# Mutating a minibinder against RuvA

A phenylalanine on a helix of RuvA, the Holliday junction branch migration subunit from Eubacteriales, lay between two helices of a 91-residue minibinder. All structures and outcomes here are model predictions, untested by experiment.

Target sequence: MLGFVSGKVVSIYEGTAVVENNGLGFELAVSSNTLDSLKTGADVKLFTYLQLREDGLTLFGFATVEEKEMFLKLISVSGIGPKVALSVLSGLKMSDLSSAIVTGDIAVLTSVKGLGKKTAERIVLELKDKVDVSREAFVNVSPAAKGSLLSSEANEAVSVLVSLGLSRQDAAARIKNASENGAETTEELLSYALKNS

Starting binder: SIAELREEVIDAALELFKLVKALFGRTGDLEDIRRSLEEQQRRLERLARRVEREGRRMDEETRERLEQQMRILEILMRVLVGEYEEQAREQ

In silico complex, binder last:
């Protein structure tokens, strides 16, 4: 029932932040990435998930809605509880996690301590269609890199594919293939690459 | 505000990304796709004018990022229209 907690960070210790709101101290279990973004004494808003168990209540905290949504997706996978889900969110940046799930990169997922190959495969199987990397790729778009061996048209087409969520390596390979098949303009390169995915 | 402009550009991108999946995945009704493309075309025209108008009030890094984002969306729009026209002719 708690969606978020707003207040002052009054204490930070191992995996935990305490946020005070109107005289109440909320003890929040958080990822290390979230913990690193907090400062004692600062005002924050943390999104929350309340876990009810027979032995008590645990309140989990997240810096962003996106982090909370990924947490909820992770715990929906059989064999993944809140502690493992926080380990995943601590061990990988959101963009790397989203990309690894969509591309099925088991090696990246198993780099997280406590996450085995079978659990990583289950994450990919169950979450691949529920994760969208393109928002983060588009938000973080940058001007075309200098020093590219590709033509101006090819560089534009690669940038568009990266914005759609492909790795730069995969985008470049697809555009090279389109060029080898006679596509020349940015639109031709993209149309070919998108049809042959 | 500039923050609102940034969010509208992102929202437009997400709609175009849905259209990419629908059109190139051959899922969805072509008439619905046509209407969505027309709506997004008008939206991109409005956003482009806002980016140009408000660009003088932005720091250089923010302006360059928004301009690159708009270029990507304009390219995607042309690719989507071309593919839509091709699929419409097949029917």
């Amino acid at each position: 029932m708690l969606g978020f907690v707003s207040g002052k960070v009054v204490s930070i210790y191992e995996g935990t932040a305490v946020v005070e709101n109107n005289g109440l101290g909320f003890e929040l279990a958080v990822s290390s990435n979230t913990l690193d973004s907090l400062k004692t004494g600062a005002d924050v808003k943390l999104f929350t998930y309340l876990q009810l168990r027979e032995d008590g209540l645990t309140l989990f905290g997240f810096a962003t809605v996106e982090e909370k949504e990924m947490f909820l997706k992770l715990i929906s996978v059989s064999g993944i509880g809140p502690k493992v889900a926080l380990s995943v969110l601590s061990g990988l940046k959101m963009s790397d996690l989203s990309s690894a799930i969509v591309t099925g990169d088991i090696a990246v997922l198993t780099s997280v301590k406590g996450l085995g190959k079978k659990t990583a495969e289950r994450i990919v199987l169950e979450l691949k269609d529920k994760v969208d990397v393109s928002r983060e790729a588009f938000v973080n778009v940058s001007p075309a890199a200098k020093g590219s061996l590709l033509s101006s048209e090819a560089n534009e087409a690669v940038s568009v594919l990266v914005s759609l969520g492909l790795s730069r390596q995969d985008a470049a390979a697809r555009i090279k293939n389109a060029s080898e098949n006679g596509a020349e303009t940015t639109e031709e390169l993209l149309s070919y690459a998108l049809k042959n995915s | 505000s500039i923050a609102e402009l940034r969010e509208e550009v992102i929202d437009a991108a997400l709609e175009l990304f849905k259209l990419v999946k629908a059109l190139f995945g051959r899922t969805g009704d072509l008439e619905d796709i046509r209407r969505s493309l027309e709506e997004q075309q008008r939206r991109l025209e409005r956003l482009a004018r806002r980016v140009e108008r408000e660009g003088r009030r932005m720091d250089e890094e923010t302006r360059e990022r928004l301009e690159q984002q708009m270029r990507i969306l304009e390219i995607l729009m042309r690719v989507l229209v071309g593919e839509y026209e091709e699929q419409a002719r097949e029917q």

That phenylalanine, target F138, touched V9, I10, A13 and F17 on binder helix 1, and Q69, I72 and L73 on helix 3. The site continued across target V160 and L164 to L194 and K195. Each candidate was made from, and compared with, the best binder so far, called the working design.

## F17L/L73P

Binder F17 lay against target S134, F138 and L164, while L73 touched F138. The pair of mutations was computed to be unfavorable and was dropped. L17 reached only L164. P73 still met F138, but proline lacks a backbone NH and may have distorted helix 3, where R65 and Q68 lost their hold on target V141.

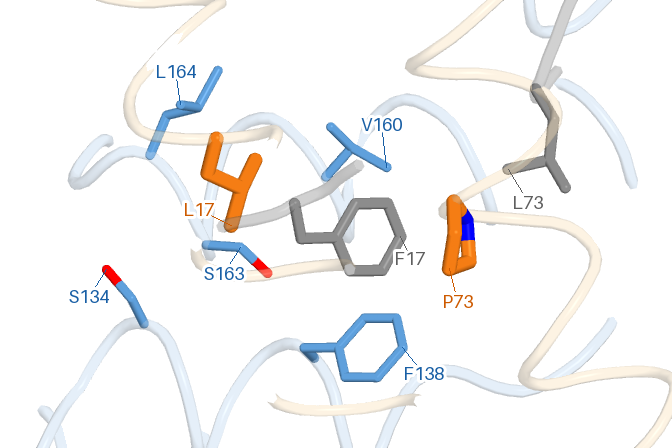
F17L/L73P near target S134, F138 and L164, with old side chains gray, new ones orange and target residues blue. In every panel, a dashed line is a polar contact in that particular model; the discussion ignores those that don't recur across predictions.

## K21Y/Q69D/E83R

Binder K21 had no steady partner, Q69 hydrogen-bonded to the backbone of target F138, and E83 formed a salt bridge with target K195. This candidate was expected to be a weaker binder. Y21 only grazed the target, the shorter D69 lost the hydrogen bond, and R83 put positive charge beside K195. Either lost polar interaction could have contributed.

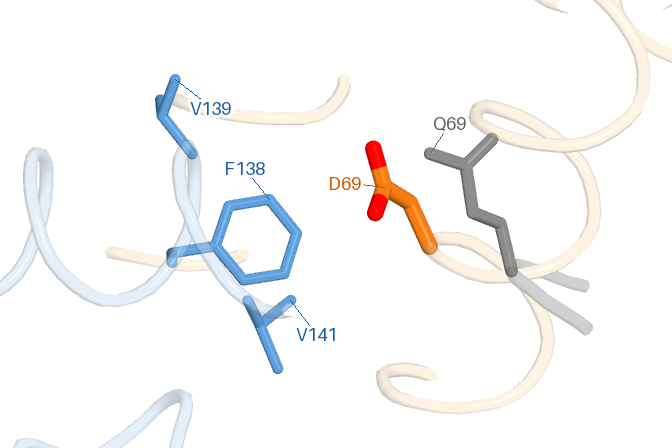
Q69D beside target F138, V139 and V141.

## F24K/Q69L

Binder F24 rested on target L194 and K195, and Q69 touched F138 and V141 alongside its backbone bond. Replacing both was computed to be strongly unfavorable. No reliable binding arrangement emerged, so the cause remained uncertain. Lysine could have been repelled by K195, and a leucine side chain cannot hydrogen-bond.

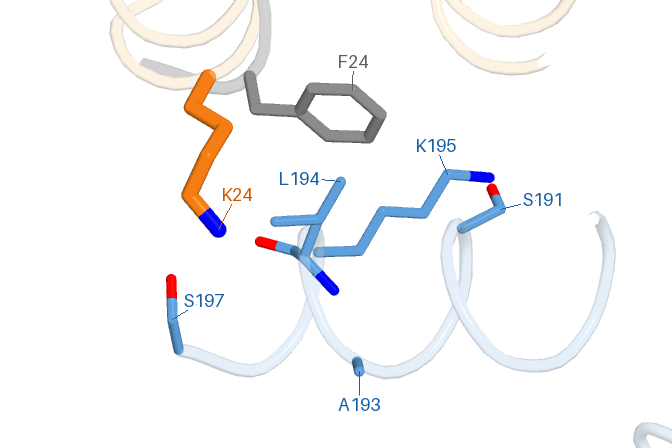
F24K, laid onto the earlier pose, near target L194 and K195.

## R65L/I72V

Binder R65 hydrogen-bonded to the backbone of target V141, while I72 sat among F138, V141, V160 and S163. The candidate was expected to be a much weaker binder. The model could not place it with confidence. Losing a hydrogen-bond donor while shrinking a central hydrophobic side chain plausibly loosened helix 3.

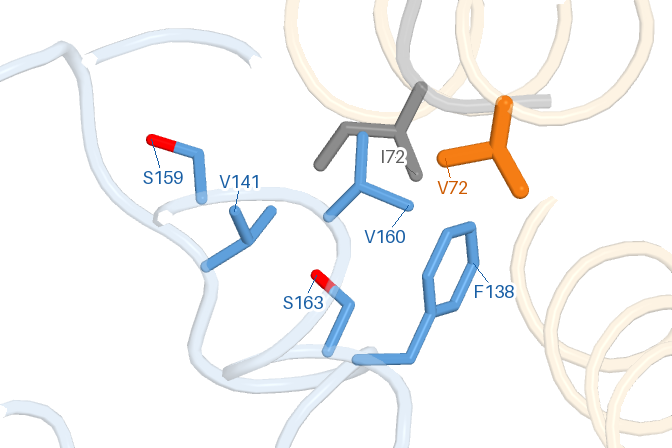
I72V, laid onto the earlier pose, among target F138, V141, V160 and S163.

## F24Y/Q69K

Binder F24 covered target L194 and K195, and Q69 bonded to the F138 backbone. These mutations were computed to be favorable and entered the working design. Y24 kept the same partners. K69 lay along target F138 and V139 and bonded to the V139 backbone, as R65 now did too. Lysine's reach may have suited this loop's edge, though neither mutation was tested alone.

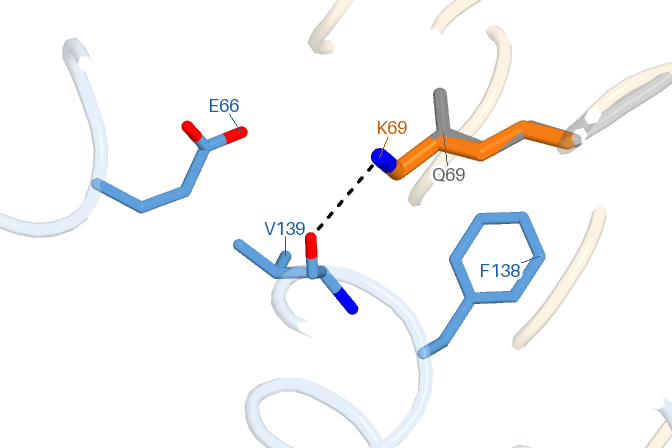
Q69K near target E66, F138 and V139, with the old binder laid onto the new pose.

## Q68F

In the working design, binder Q68 hydrogen-bonded to the backbone of target S142. With phenylalanine there, the candidate was expected to be a much stronger binder, and it was carried forward. The ring lay against target V141, S142, P143 and S159. Covering this partly nonpolar loop was evidently worth more than the hydrogen bond, and the gain belonged to this single mutation.

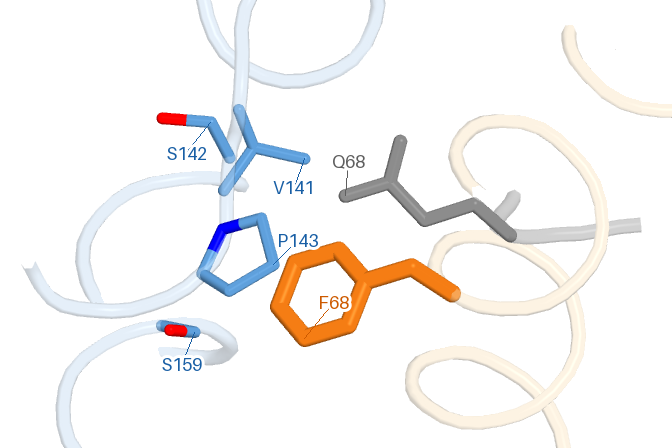
Q68F beside target V141, S142, P143 and S159.

## L14M

Binder L14 leaned on target R135. Methionine was computed to be about neutral, so leucine stayed. M14 also reached target S134, and binder D11 formed a salt bridge with R135, but these additions brought no evident benefit.

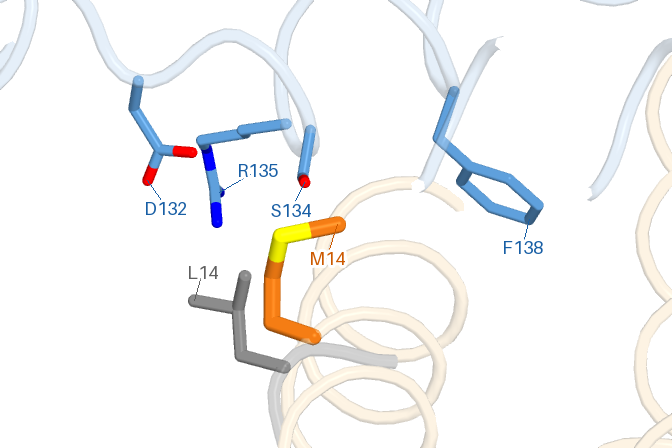
L14M near target S134 and R135.

## E7T/V20I/I75T

Binder E7 paired with target R135 while lying near the like-charged E66. V20 brushed target L164 and L194, and I75 rested on E156 and T186. Together the mutations were computed to be unfavorable. T7 lost its partners, I20 met L164, and T75 touched V160 and hydrogen-bonded to E156, which lost its salt bridge with binder R71. A small polar residue may have served that spot less well than isoleucine.

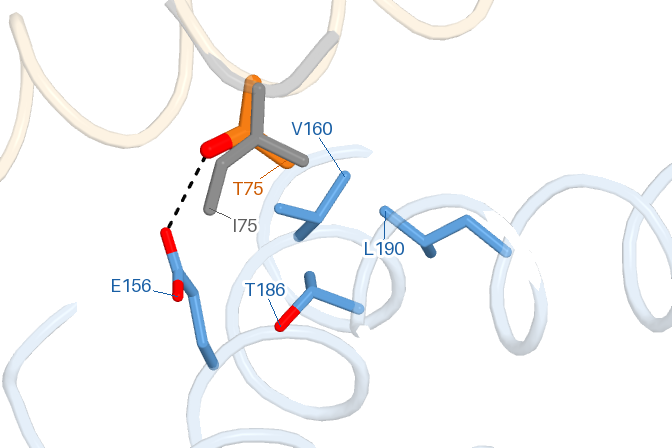
I75T among target E156, V160 and T186.

## I2S/D32E

Neither binder I2, on helix 1, nor D32, on helix 2, had a steady target contact. The candidate was expected to bind about as well as before and was not adopted. Both replacements also stayed clear of the target, which probably explains the indifference.

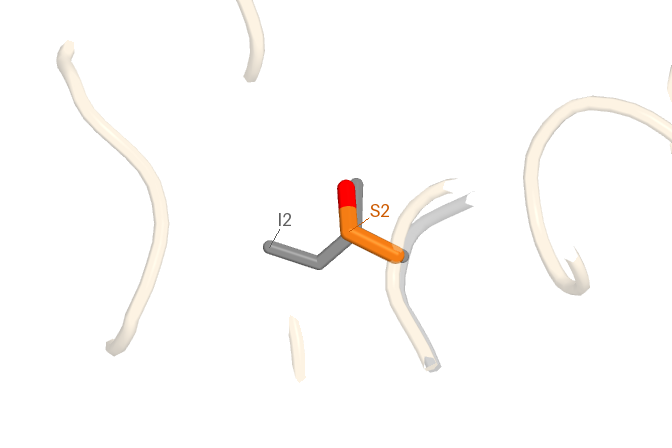
I2S, with the old binder laid onto the new pose and no target residue close enough to draw.

## F17Q/L76V

Binder F17 touched target S134, F138, S163 and L164, and L76 touched V160. The computed effect was roughly neutral, leaving the working design unchanged. Q17 hydrogen-bonded to the backbones of S134 and S163, while V76 scarcely reached V160. The ring at position 17 appeared dispensable, which made proline the likelier problem in F17L/L73P.

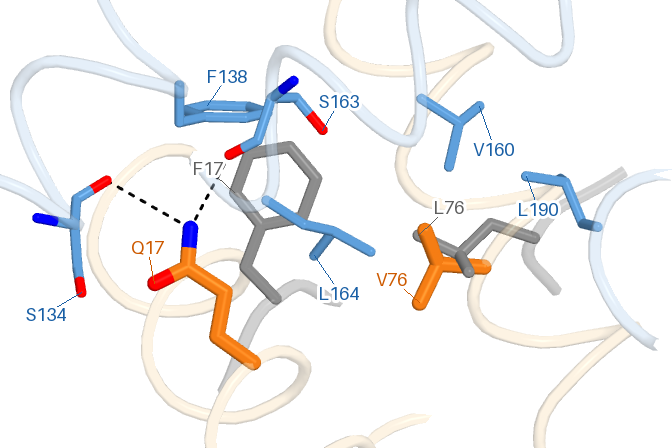
F17Q/L76V near target S134, F138, V160, S163 and L164.

## L14M/F17A/Y24F

Binder L14 touched target R135, F17 spanned the surface from S134 to L164, and Y24 covered L194 and K195. This candidate was expected to be a stronger binder and became the working design. M14 added S134, A17 only skimmed L164, and F24 kept the same partners. Binder V20, I72 and I75 gained contact with target L194, S163 and V160, respectively. Removing bulk at 17 may have let the helices settle, but only L14M had been tested alone, with little effect.

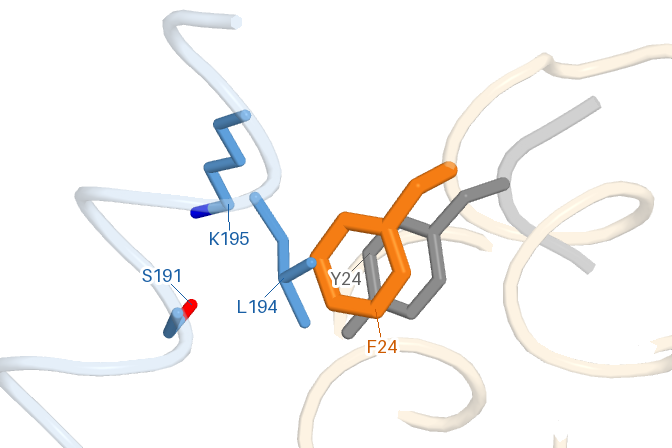
Y24F beside target S191, L194 and K195.

## G55A/F68M/K69Q

Binder G55 made no steady contact, and F68 covered target V141, S142 and P143. K69 bonded to the V139 backbone and by now formed a salt bridge with target E66. The combination was computed to be strongly unfavorable. A55 stayed off the target, M68 touched the same loop residues, and Q69 returned to the F138 backbone without the salt bridge. Losing the flat ring, the charge or both probably accounted for the drop.

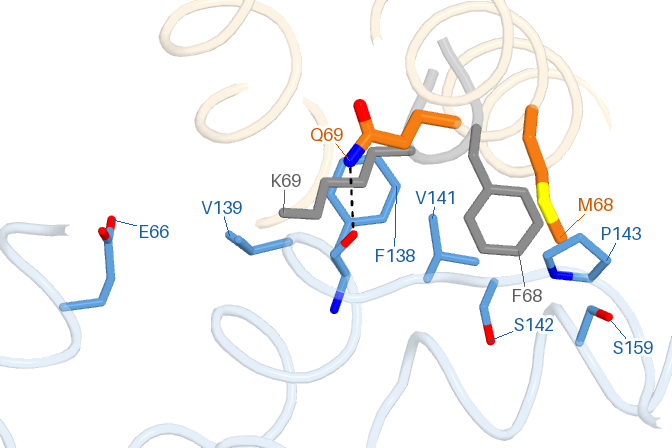
F68M/K69Q near target E66, F138, V139 and the V141–P143 loop.

## E7A

Binder E7 formed a salt bridge with target R135 but also sat near target E69. Alanine was computed to make little difference and was not kept. A7 had no steady partner, so attraction and repulsion may have disappeared in similar measure.

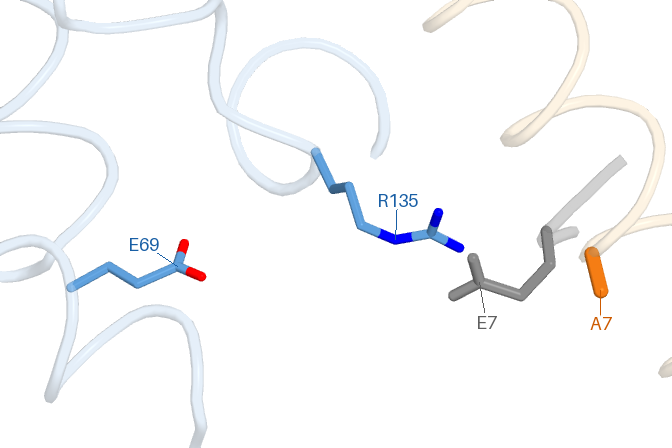
E7A near target E69 and R135.

## E7K/A13L/R65K

Binder E7 paired with target R135, A13 sat against F138, and R65 bonded to the V139 backbone. The candidate was expected to be a weaker binder. Neither lysine found a steady partner, while L13 still touched F138. Since E7A had mattered little, the lost backbone bond or crowding at 13 seemed likelier causes, although the added positive charge at 7 could not be excluded.

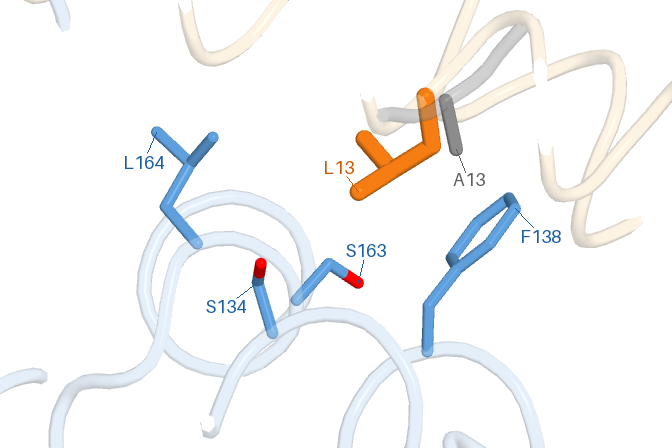
A13L near target S134, F138, S163 and L164.

## A13N/F24W/L73E

Binder A13 and L73 flanked target F138, and F24 lay on L194 and K195. These mutations were computed to be unfavorable. All three replacements kept those partners, but binder I72 lost target V141 and S163. Polar groups against the F138 ring may have been costly to desolvate, and tryptophan's share remained unknown.

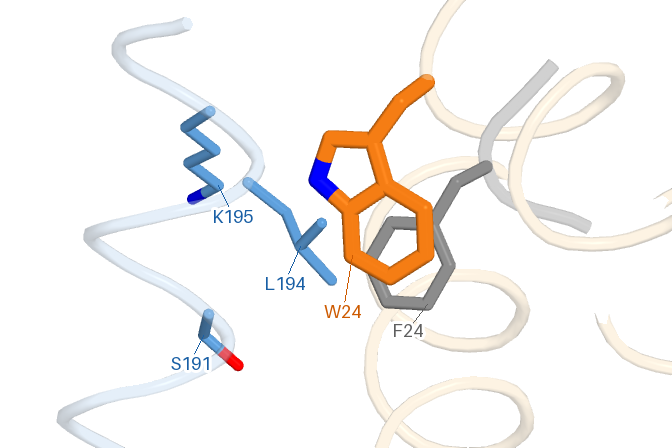
F24W beside target S191, L194 and K195.

## R6K/L76M/R78M

Binder R6 and R78 formed salt bridges with target E66 and E187, respectively, and L76 touched L164. Expected binding was essentially unchanged, and the working design stood. K6 had no steady partner, M78 touched E187 without a charge pair, and M76 added V160. Either those salt bridges contributed little or the extra packing offset their loss.

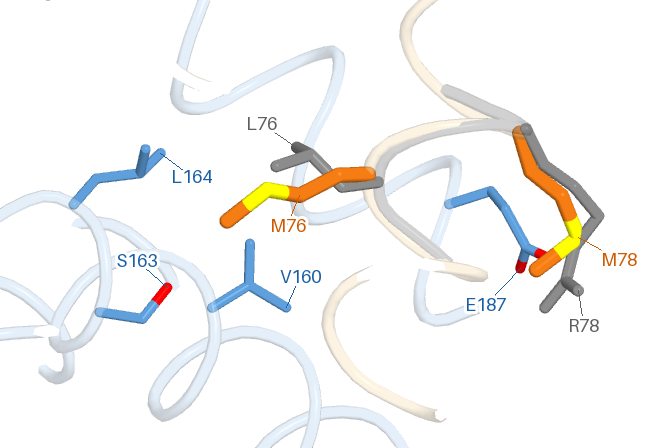
L76M/R78M near target V160, L164 and E187, with the old binder laid onto the new pose.

## The final design

The best design came from the L14M/F17A/Y24F candidate: SIAELREEVIDAAMELAKLVKALFGRTGDLEDIRRSLEEQQRRLERLARRVEREGRRMDEETRERLEFKMRILEILMRVLVGEYEEQAREQ

It differed from the start by L14M/F17A/Q68F/K69Q's counterpart Q69K, position 24 having returned to phenylalanine. Its interface was modelled with confidence, and it was expected to be a much stronger binder than the starting design.

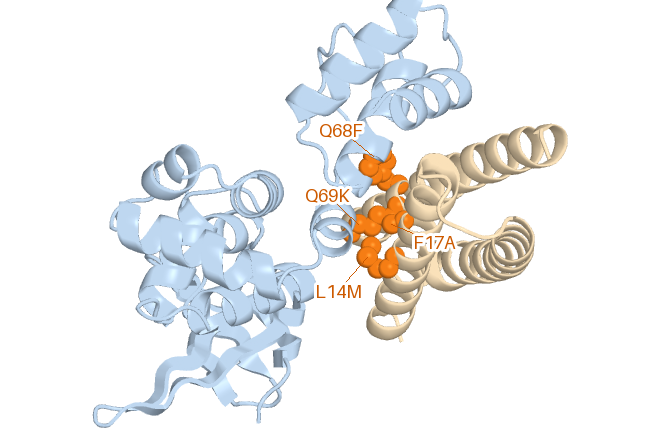
The final complex, with the target pale blue, the binder pale orange and side chains that differ from the start as orange spheres.

## What the target wanted

The clearest predicted preference was for phenylalanine at binder position 68, over the target's V141–P143 loop. Beside it, the predictions favored K69 and R65, long donors that reached the target V139 backbone, with K69 also pairing with target E66.

They favored nonpolar binder residues around target F138 (V9, I10, A13 and L73), I72 and I75 over target V160, and phenylalanine or tyrosine at 24 against target L194 and K195. Binder position 17 could be small or polar, and the salt bridges from 6, 7 and 78 appeared replaceable.

The predictions argued against proline in helix 3, charge at binder 73, smaller residues at 72 or 75, and positive charge facing target K195, where binder E83 and E86 supplied complementary acids. These cautions came from combined mutations and remained inferences.